# Designing a minibinder for a MazF family transcriptional regulator

Target, a MazF family transcriptional regulator: MSEDTEVRRGDVVIVRLDPAEGHEMKKTRPAVVVQNDVGNKNASTTIVAPATGTYRGYPFEVLVEAAKSPFEKDSSIRLDQVRVVSIEKRIHSVLGSLDTETMEAVDEALKLSLGLD

Starting binder: SEIEEKAAQFTDPKRREKIRQLAKLGRRSANSAYHIVQLGMEMSKEQALNFLSDLASPEKLEVVEKAIEIVFSES

Structures and binding effects alike are computed rather than measured, and may be mistaken.

## Around the target's Leu116

Is it harmful or helpful to give the binder alanine in place of Gln9 and glutamate in place of Lys60? Gln9 grazes the target's His23, while Lys60, on helix 5, rests against its Leu116.

Very harmful, by prediction. No reliable binding arrangement emerges. Glutamate may be repelled by the target's nearby Asp117, though the two changes cannot be separated. The starting binder remains the current lead, the design each round builds on.

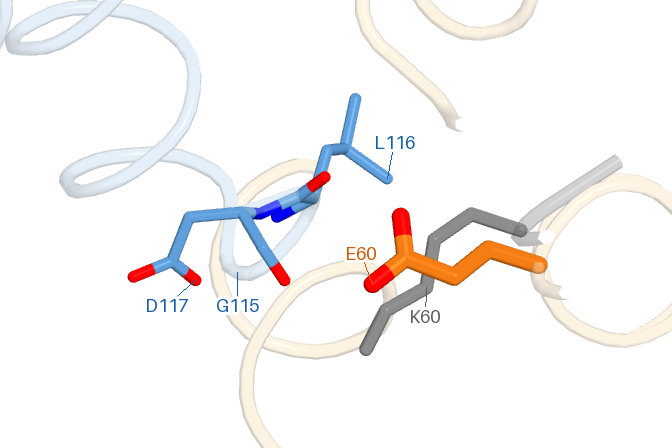
Glutamate in place of Lys60, overlaid on the earlier pose, with the old side chain gray, the new one orange and target Gly115, Leu116 and Asp117 blue. Throughout, dashed lines are the polar contacts of just the one model drawn; the discussion ignores those that don't recur across predictions.

Binder Leu55, on helix 4, touches the target's Leu110, Lys111 and Leu116. If we put phenylalanine in its place, do we lose affinity?

Yes, predicted affinity falls. The ring keeps target Leu110 and Lys111 and reaches Arg9, but leaves Leu116. Although binder Asp54 gains a hydrogen bond to target Asn36, the bulkier ring seems a poorer fit than leucine.

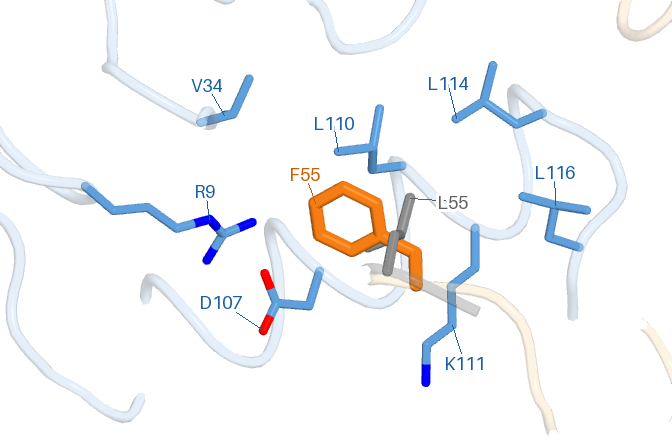
Phenylalanine in place of Leu55, among target Arg9, Leu110, Lys111 and Leu116.

Does the target get a stronger partner with methionine in place of binder Leu52 and glutamate in place of Ser57? Leu52 lies against target Leu116; Ser57 only brushes that residue and Lys111.

No, a much weaker one is predicted, with no dependable placement. A more flexible side chain or an added charge near the target's acidic end could be responsible.

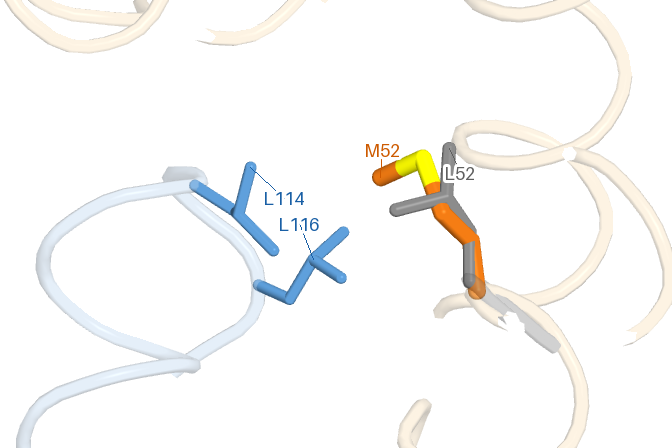
Methionine in place of Leu52, overlaid on the earlier pose beside target Leu114 and Leu116.

## Helices 3 and 4 on the hydrophobic surface

Do glutamine in place of Glu42 and tryptophan in place of Leu55 harm or help the complex? Binder Glu42 sits near the target's like-charged Glu24, forms a salt bridge with its Arg83, and touches its Val84, hydrogen-bonding to the backbone. Leu55 meets target Leu110, Lys111 and Leu116.

They harm it greatly in the prediction, leaving no credible complex. Crowding by tryptophan would fit the phenylalanine result, but is not isolated here.

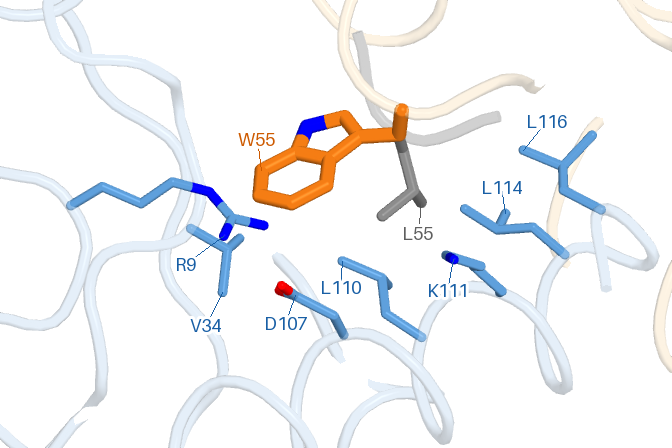
Tryptophan in place of Leu55, overlaid on the earlier pose among target Leu110, Lys111 and Leu116.

Do we lose affinity if glutamine in place of that same Glu42 comes with alanine in place of Ser32? Binder Ser32 touches target Leu114 and hydrogen-bonds to the flanking backbone at Ser113 and Gly115.

No, predicted affinity is about the same, and the current lead stays. Alanine keeps only the Leu114 contact; glutamine keeps both interactions with target Val84 but forms no salt bridge. Binder Asn50 gains a hydrogen bond to target Asn36, while binder His35 and Met43 lose contacts. The serine hydroxyl and the salt bridge both appear dispensable.

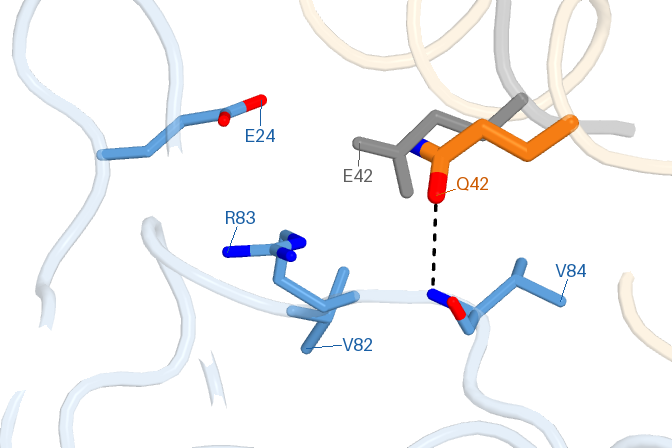
Glutamine in place of Glu42, near target Glu24, Arg83 and Val84.

Could you check whether leucine in place of Arg28 and proline in place of Phe51 make a stronger partner? Binder Arg28 hydrogen-bonds to the target's Gly115 backbone, and Phe51 nestles against its Val34, Ile47 and Leu110.

They make a far weaker one, by prediction, with no trustworthy pose. Proline removes the aromatic ring and probably disturbs helix 4, though either change could contribute.

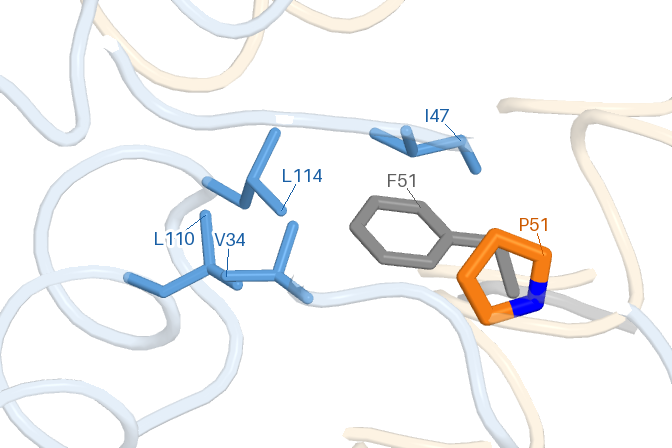
Proline in place of Phe51, overlaid on the earlier pose by target Val34, Ile47 and Leu110.

Is lysine in place of both Arg27 and His35 harmful or helpful? Binder Arg27 has no lasting target contact. His35 touches target Asp80 and Leu114 and hydrogen-bonds to Ser113.

Helpful, the prediction says, and both changes enter the current lead. Lys27 stays out of contact, while Lys35 touches target Val82 and Leu114 and hydrogen-bonds to the Val82 backbone. Binder Asn50 and Ser57 gain hydrogen bonds to target Asn36 and Leu116 respectively, though helix 3 sheds some contacts. Lysine's hydrocarbon stem and charged tip may suit this partly oily, partly acidic patch, but neither change is tested alone.

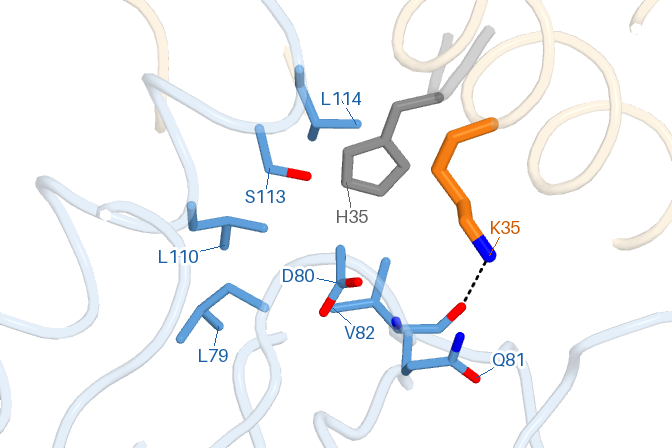
Lysine in place of His35, near target Asp80, Val82, Ser113 and Leu114.

If the binder takes valine in place of Leu39 and leucine in place of Lys60, does affinity drop? Leu39 touches target Val82; Lys60 touches target Leu116 and now hydrogen-bonds to the Asp117 backbone.

Yes, predicted affinity drops sharply, and the binder's placement becomes uncertain. Valine has less reach, and a leucine side chain cannot donate a hydrogen bond; either could matter.

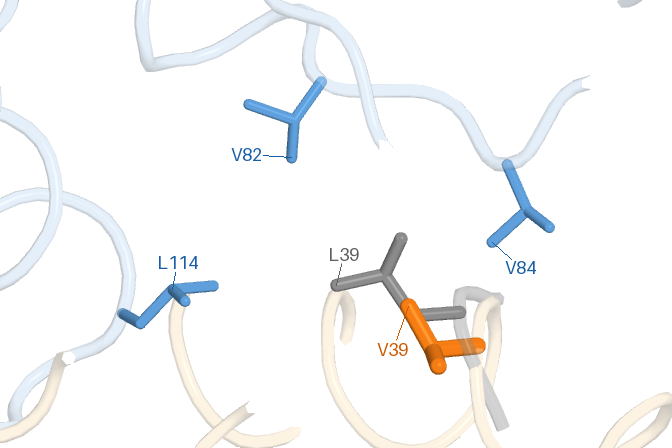
Valine in place of Leu39, overlaid on the earlier pose near target Val82, Val84 and Leu114.

Would tyrosine in place of Lys35 and threonine in place of Phe51 make the binder a stronger partner? Lys35 meets target Val82 and Leu114, and Phe51 covers target Val34, Gln35, Ile47 and Leu110.

No, a far weaker one is expected. No convincing complex forms. Small, polar threonine probably leaves a hydrophobic patch uncovered, and losing lysine's charge may add to the cost.

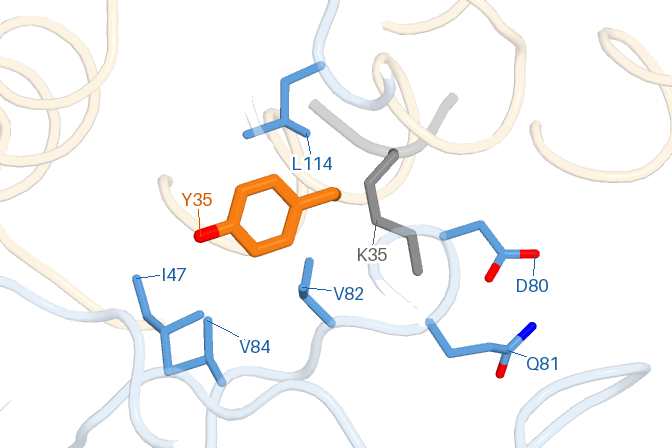
Tyrosine in place of Lys35, near target Asp80, Val82 and Leu114.

Do arginine in place of binder Leu39 and phenylalanine in place of Leu55 hurt or help? The first leucine touches target Val82, the second target Leu110, Lys111 and Leu116.

They hurt predicted binding badly, and no reliable pose remains. A charge on a hydrophobic surface plausibly compounds a phenylalanine that was already unfavorable alone.

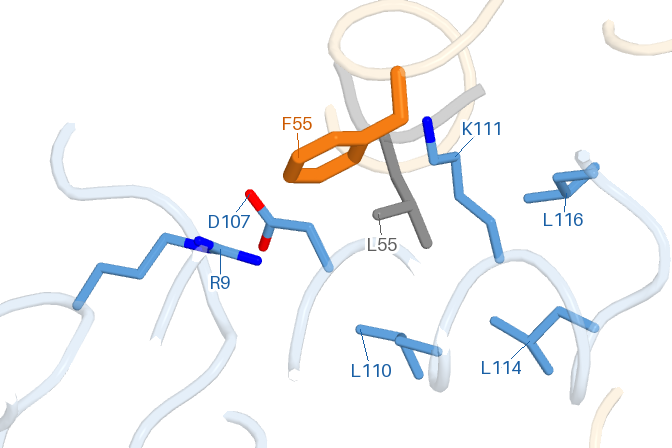
Phenylalanine in place of Leu55, overlaid on the earlier pose among target Leu110, Lys111 and Leu116.

Do we lose affinity with isoleucine in place of Lys35 and asparagine in place of Met43? Binder Lys35 hydrogen-bonds to the target's Val82 backbone and touches its Leu114; Met43 lies on its Ile47 and Val84.

Yes, computed affinity falls. Ile35 touches target Asp80, Val82 and Leu114 without the hydrogen bond, and Asn43 only skims target Thr45 and Val84. Losing that bond, methionine's hydrophobic cover, or both may explain the decline.

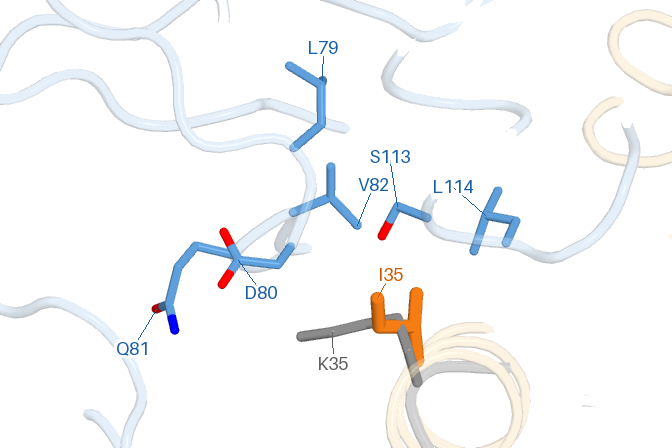
Isoleucine in place of Lys35, near target Asp80, Val82 and Leu114.

## The binder's body and the target's tail

Binder Ile19, on helix 2, and Met41, on helix 3, make no persistent target contact. Do leucine in place of Ile19 and phenylalanine in place of Met41 give the target a stronger partner?

Yes, a stronger one is predicted, and both join the current lead. Neither new residue steadily touches the target, and binder Ser32 loses a hydrogen bond to the target's Ser113 backbone, so the contacts do not explain the gain.

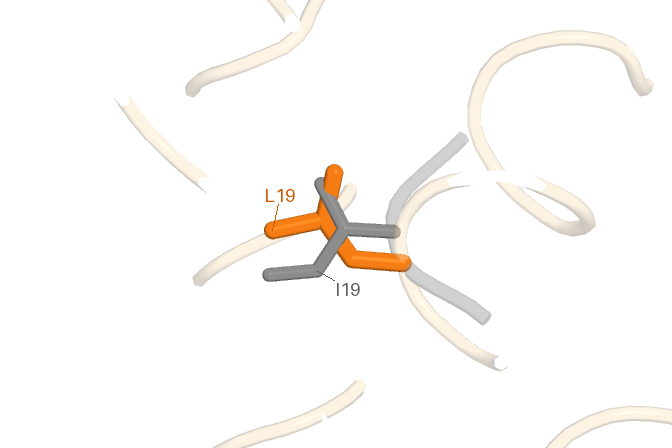
Leucine in place of Ile19, with no target residue close enough to draw.

Is isoleucine in place of binder Lys60, which touches target Leu116 and hydrogen-bonds to the Asp117 backbone, harmful or helpful?

Severely harmful in the prediction, with no settled binding arrangement. This change stands alone and agrees with the glutamate and leucine rounds: the target's acidic end probably favors a positively charged hydrogen-bond donor.

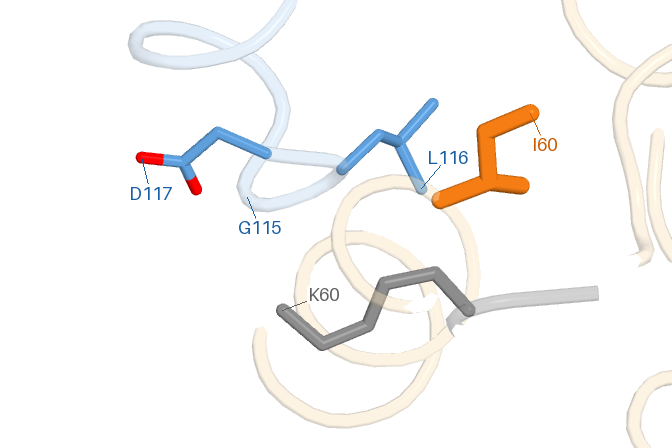
Isoleucine in place of Lys60, overlaid on the earlier pose beside target Gly115, Leu116 and Asp117.

If we put aspartate in place of binder Ser32, which now simply rests on target Leu114, do we lose affinity?

Yes, predicted affinity plunges, and no dependable pose is found. Since alanine was tolerated, the likely trouble is a larger, negative group pressed toward the target's backbone carbonyls.

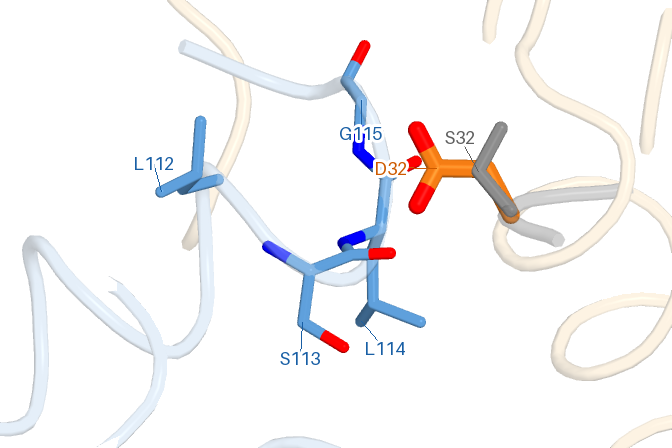
Aspartate in place of Ser32, overlaid on the earlier pose by target Ser113, Leu114 and Gly115.

Is the binder a stronger partner with proline in place of Asp54 and glycine in place of Ala56? Asp54 touches and hydrogen-bonds to target Asn36, and Ala56 sits against target Leu116.

No, the modelled partner is much weaker. Pro54 has no steady target contact, Gly56 hardly reaches Leu116, and binder Leu52 loses it too. Both new residues tend to destabilize helices, so the end of helix 4 may loosen.

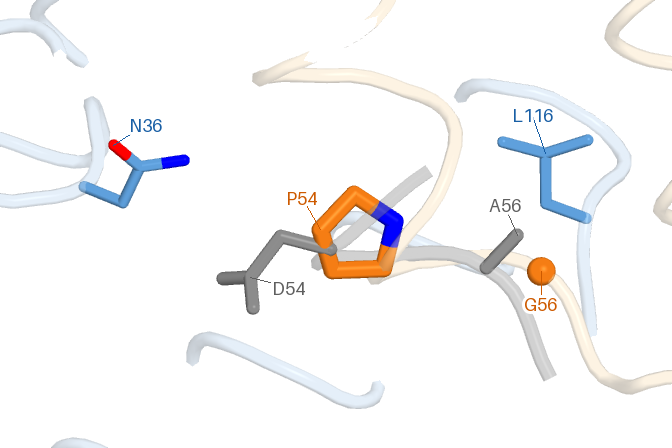
Proline in place of Asp54 and glycine in place of Ala56, with target Asn36 and Leu116.

## The center and rim of the interface

Do asparagine in place of Gln38 and valine in place of Phe51 harm or help? Binder Gln38 hydrogen-bonds to target Glu24, while Phe51 spans target Val34, Gln35, Ile47 and Leu110.

The predicted harm is large, and no credible complex remains. Both replacements are shorter and may fall short of their partners. Every Phe51 replacement has fared badly, suggesting the ring matters, though each came with another change.

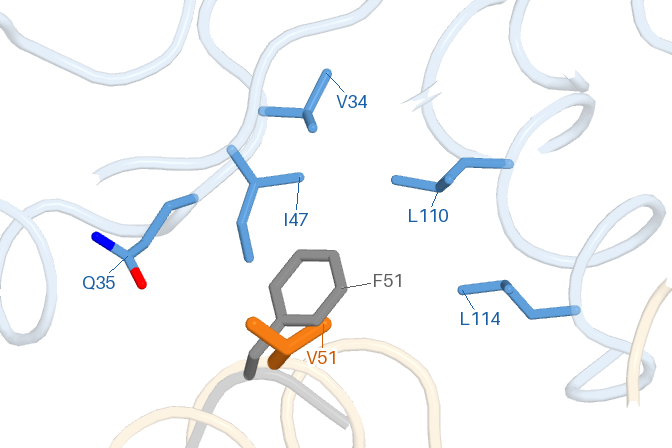
Valine in place of Phe51, overlaid on the earlier pose by target Val34, Gln35, Ile47 and Leu110.

Binder Arg28, in a loop, now touches target Gly115 and hydrogen-bonds to the backbone there and at Leu114. Does leucine in place of Arg28 cost affinity?

No, predicted affinity rises, and the change enters the current lead. Leu28 touches Gly115 without those bonds. Binder Ser32 regains hydrogen bonds to the target's Ser113 and Gly115 backbone, and Met43 regains target Val84, although Leu55 leaves target Leu116. Leucine may let helix 3 seat better. Its earlier poor showing alongside proline therefore probably reflects the proline.

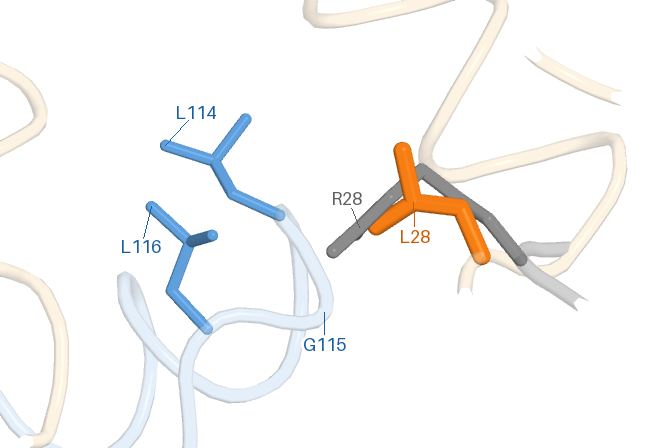
Leucine in place of Arg28, beside target Leu114, Gly115 and Leu116.

Could you check whether isoleucine in place of Gln47 and serine in place of Asn50 make a stronger partner? Binder Gln47 hydrogen-bonds to the target's Gln35 and Thr45, and Asn50 to its Asn36.

They make a weaker one, by prediction. Ser50 keeps the Asn36 bond, while Ile47 instead leans on target Gly39 and Ala43; binder Leu28 and Ser32 also lose some contacts. The new packing may not repay glutamine's hydrogen bonds, though serine could share the blame.

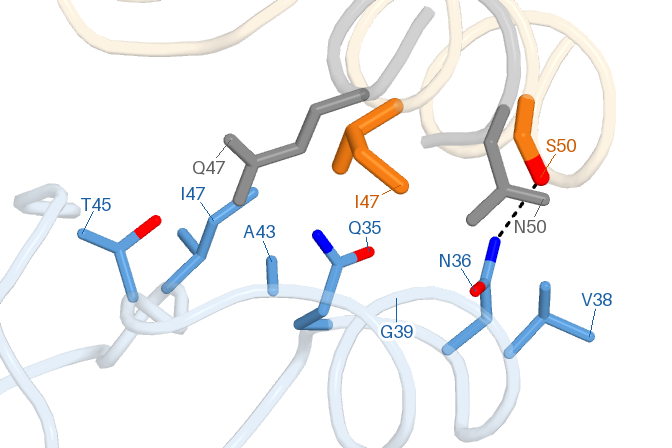
Isoleucine in place of Gln47 and serine in place of Asn50, near target Gln35, Asn36, Gly39, Ala43 and Thr45.

Are alanine in place of Glu42 and glutamate in place of Gln47 harmful or helpful? Binder Glu42 now only touches target Val84, and Gln47 holds its hydrogen bonds to target Gln35 and Thr45.

Neither; the prediction is roughly neutral, and the current lead stays. Ala42 still touches Val84, while Glu47 merely grazes target Ala43. Glutamine's bonds thus seem dispensable, so their loss alone is unlikely to explain the previous round.

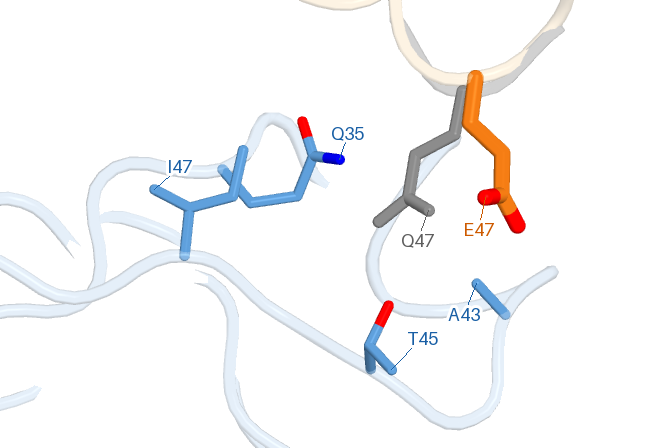
Glutamate in place of Gln47, near target Gln35, Ala43 and Thr45.

## The whole interface

The best design, predicted to bind far better than the start, carries leucine in place of Ile19 and Arg28, lysine in place of Arg27 and His35, and phenylalanine in place of Met41.

Its sequence: SEIEEKAAQFTDPKRREKLRQLAKLGKLSANSAYKIVQLGFEMSKEQALNFLSDLASPEKLEVVEKAIEIVFSES

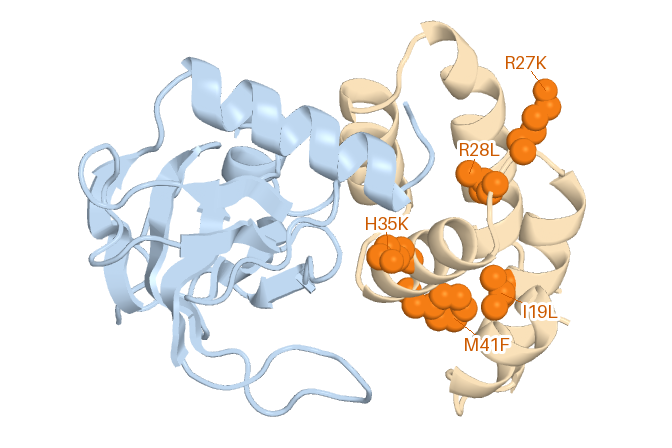
The final complex, with the target pale blue, the binder pale orange and side chains that differ from the start as orange spheres.

The predictions favor a closely fitted hydrophobic center: a large ring at binder position 51 over target Val34, Ile47 and Leu110, leucine at 39 against target Val82 and Leu114, methionine at 43 on target Ile47 and Val84, and leucine rather than an aromatic at 55. Of these, only position 55 was changed alone.

Along the target's tail, they favor lysine at binder position 60, a small uncharged residue at 32 and leucine at 28, with binder Leu52, Ala56 and Ser57 gathered around target Leu116. Lysine appears suitable at binder position 35, while 42 and 47 allow some latitude. The predictions argue against removing the positive charge at 60 or adding a negative one at 32 and, less directly, against shrinking the central hydrophobic side chains or putting proline in helix 4.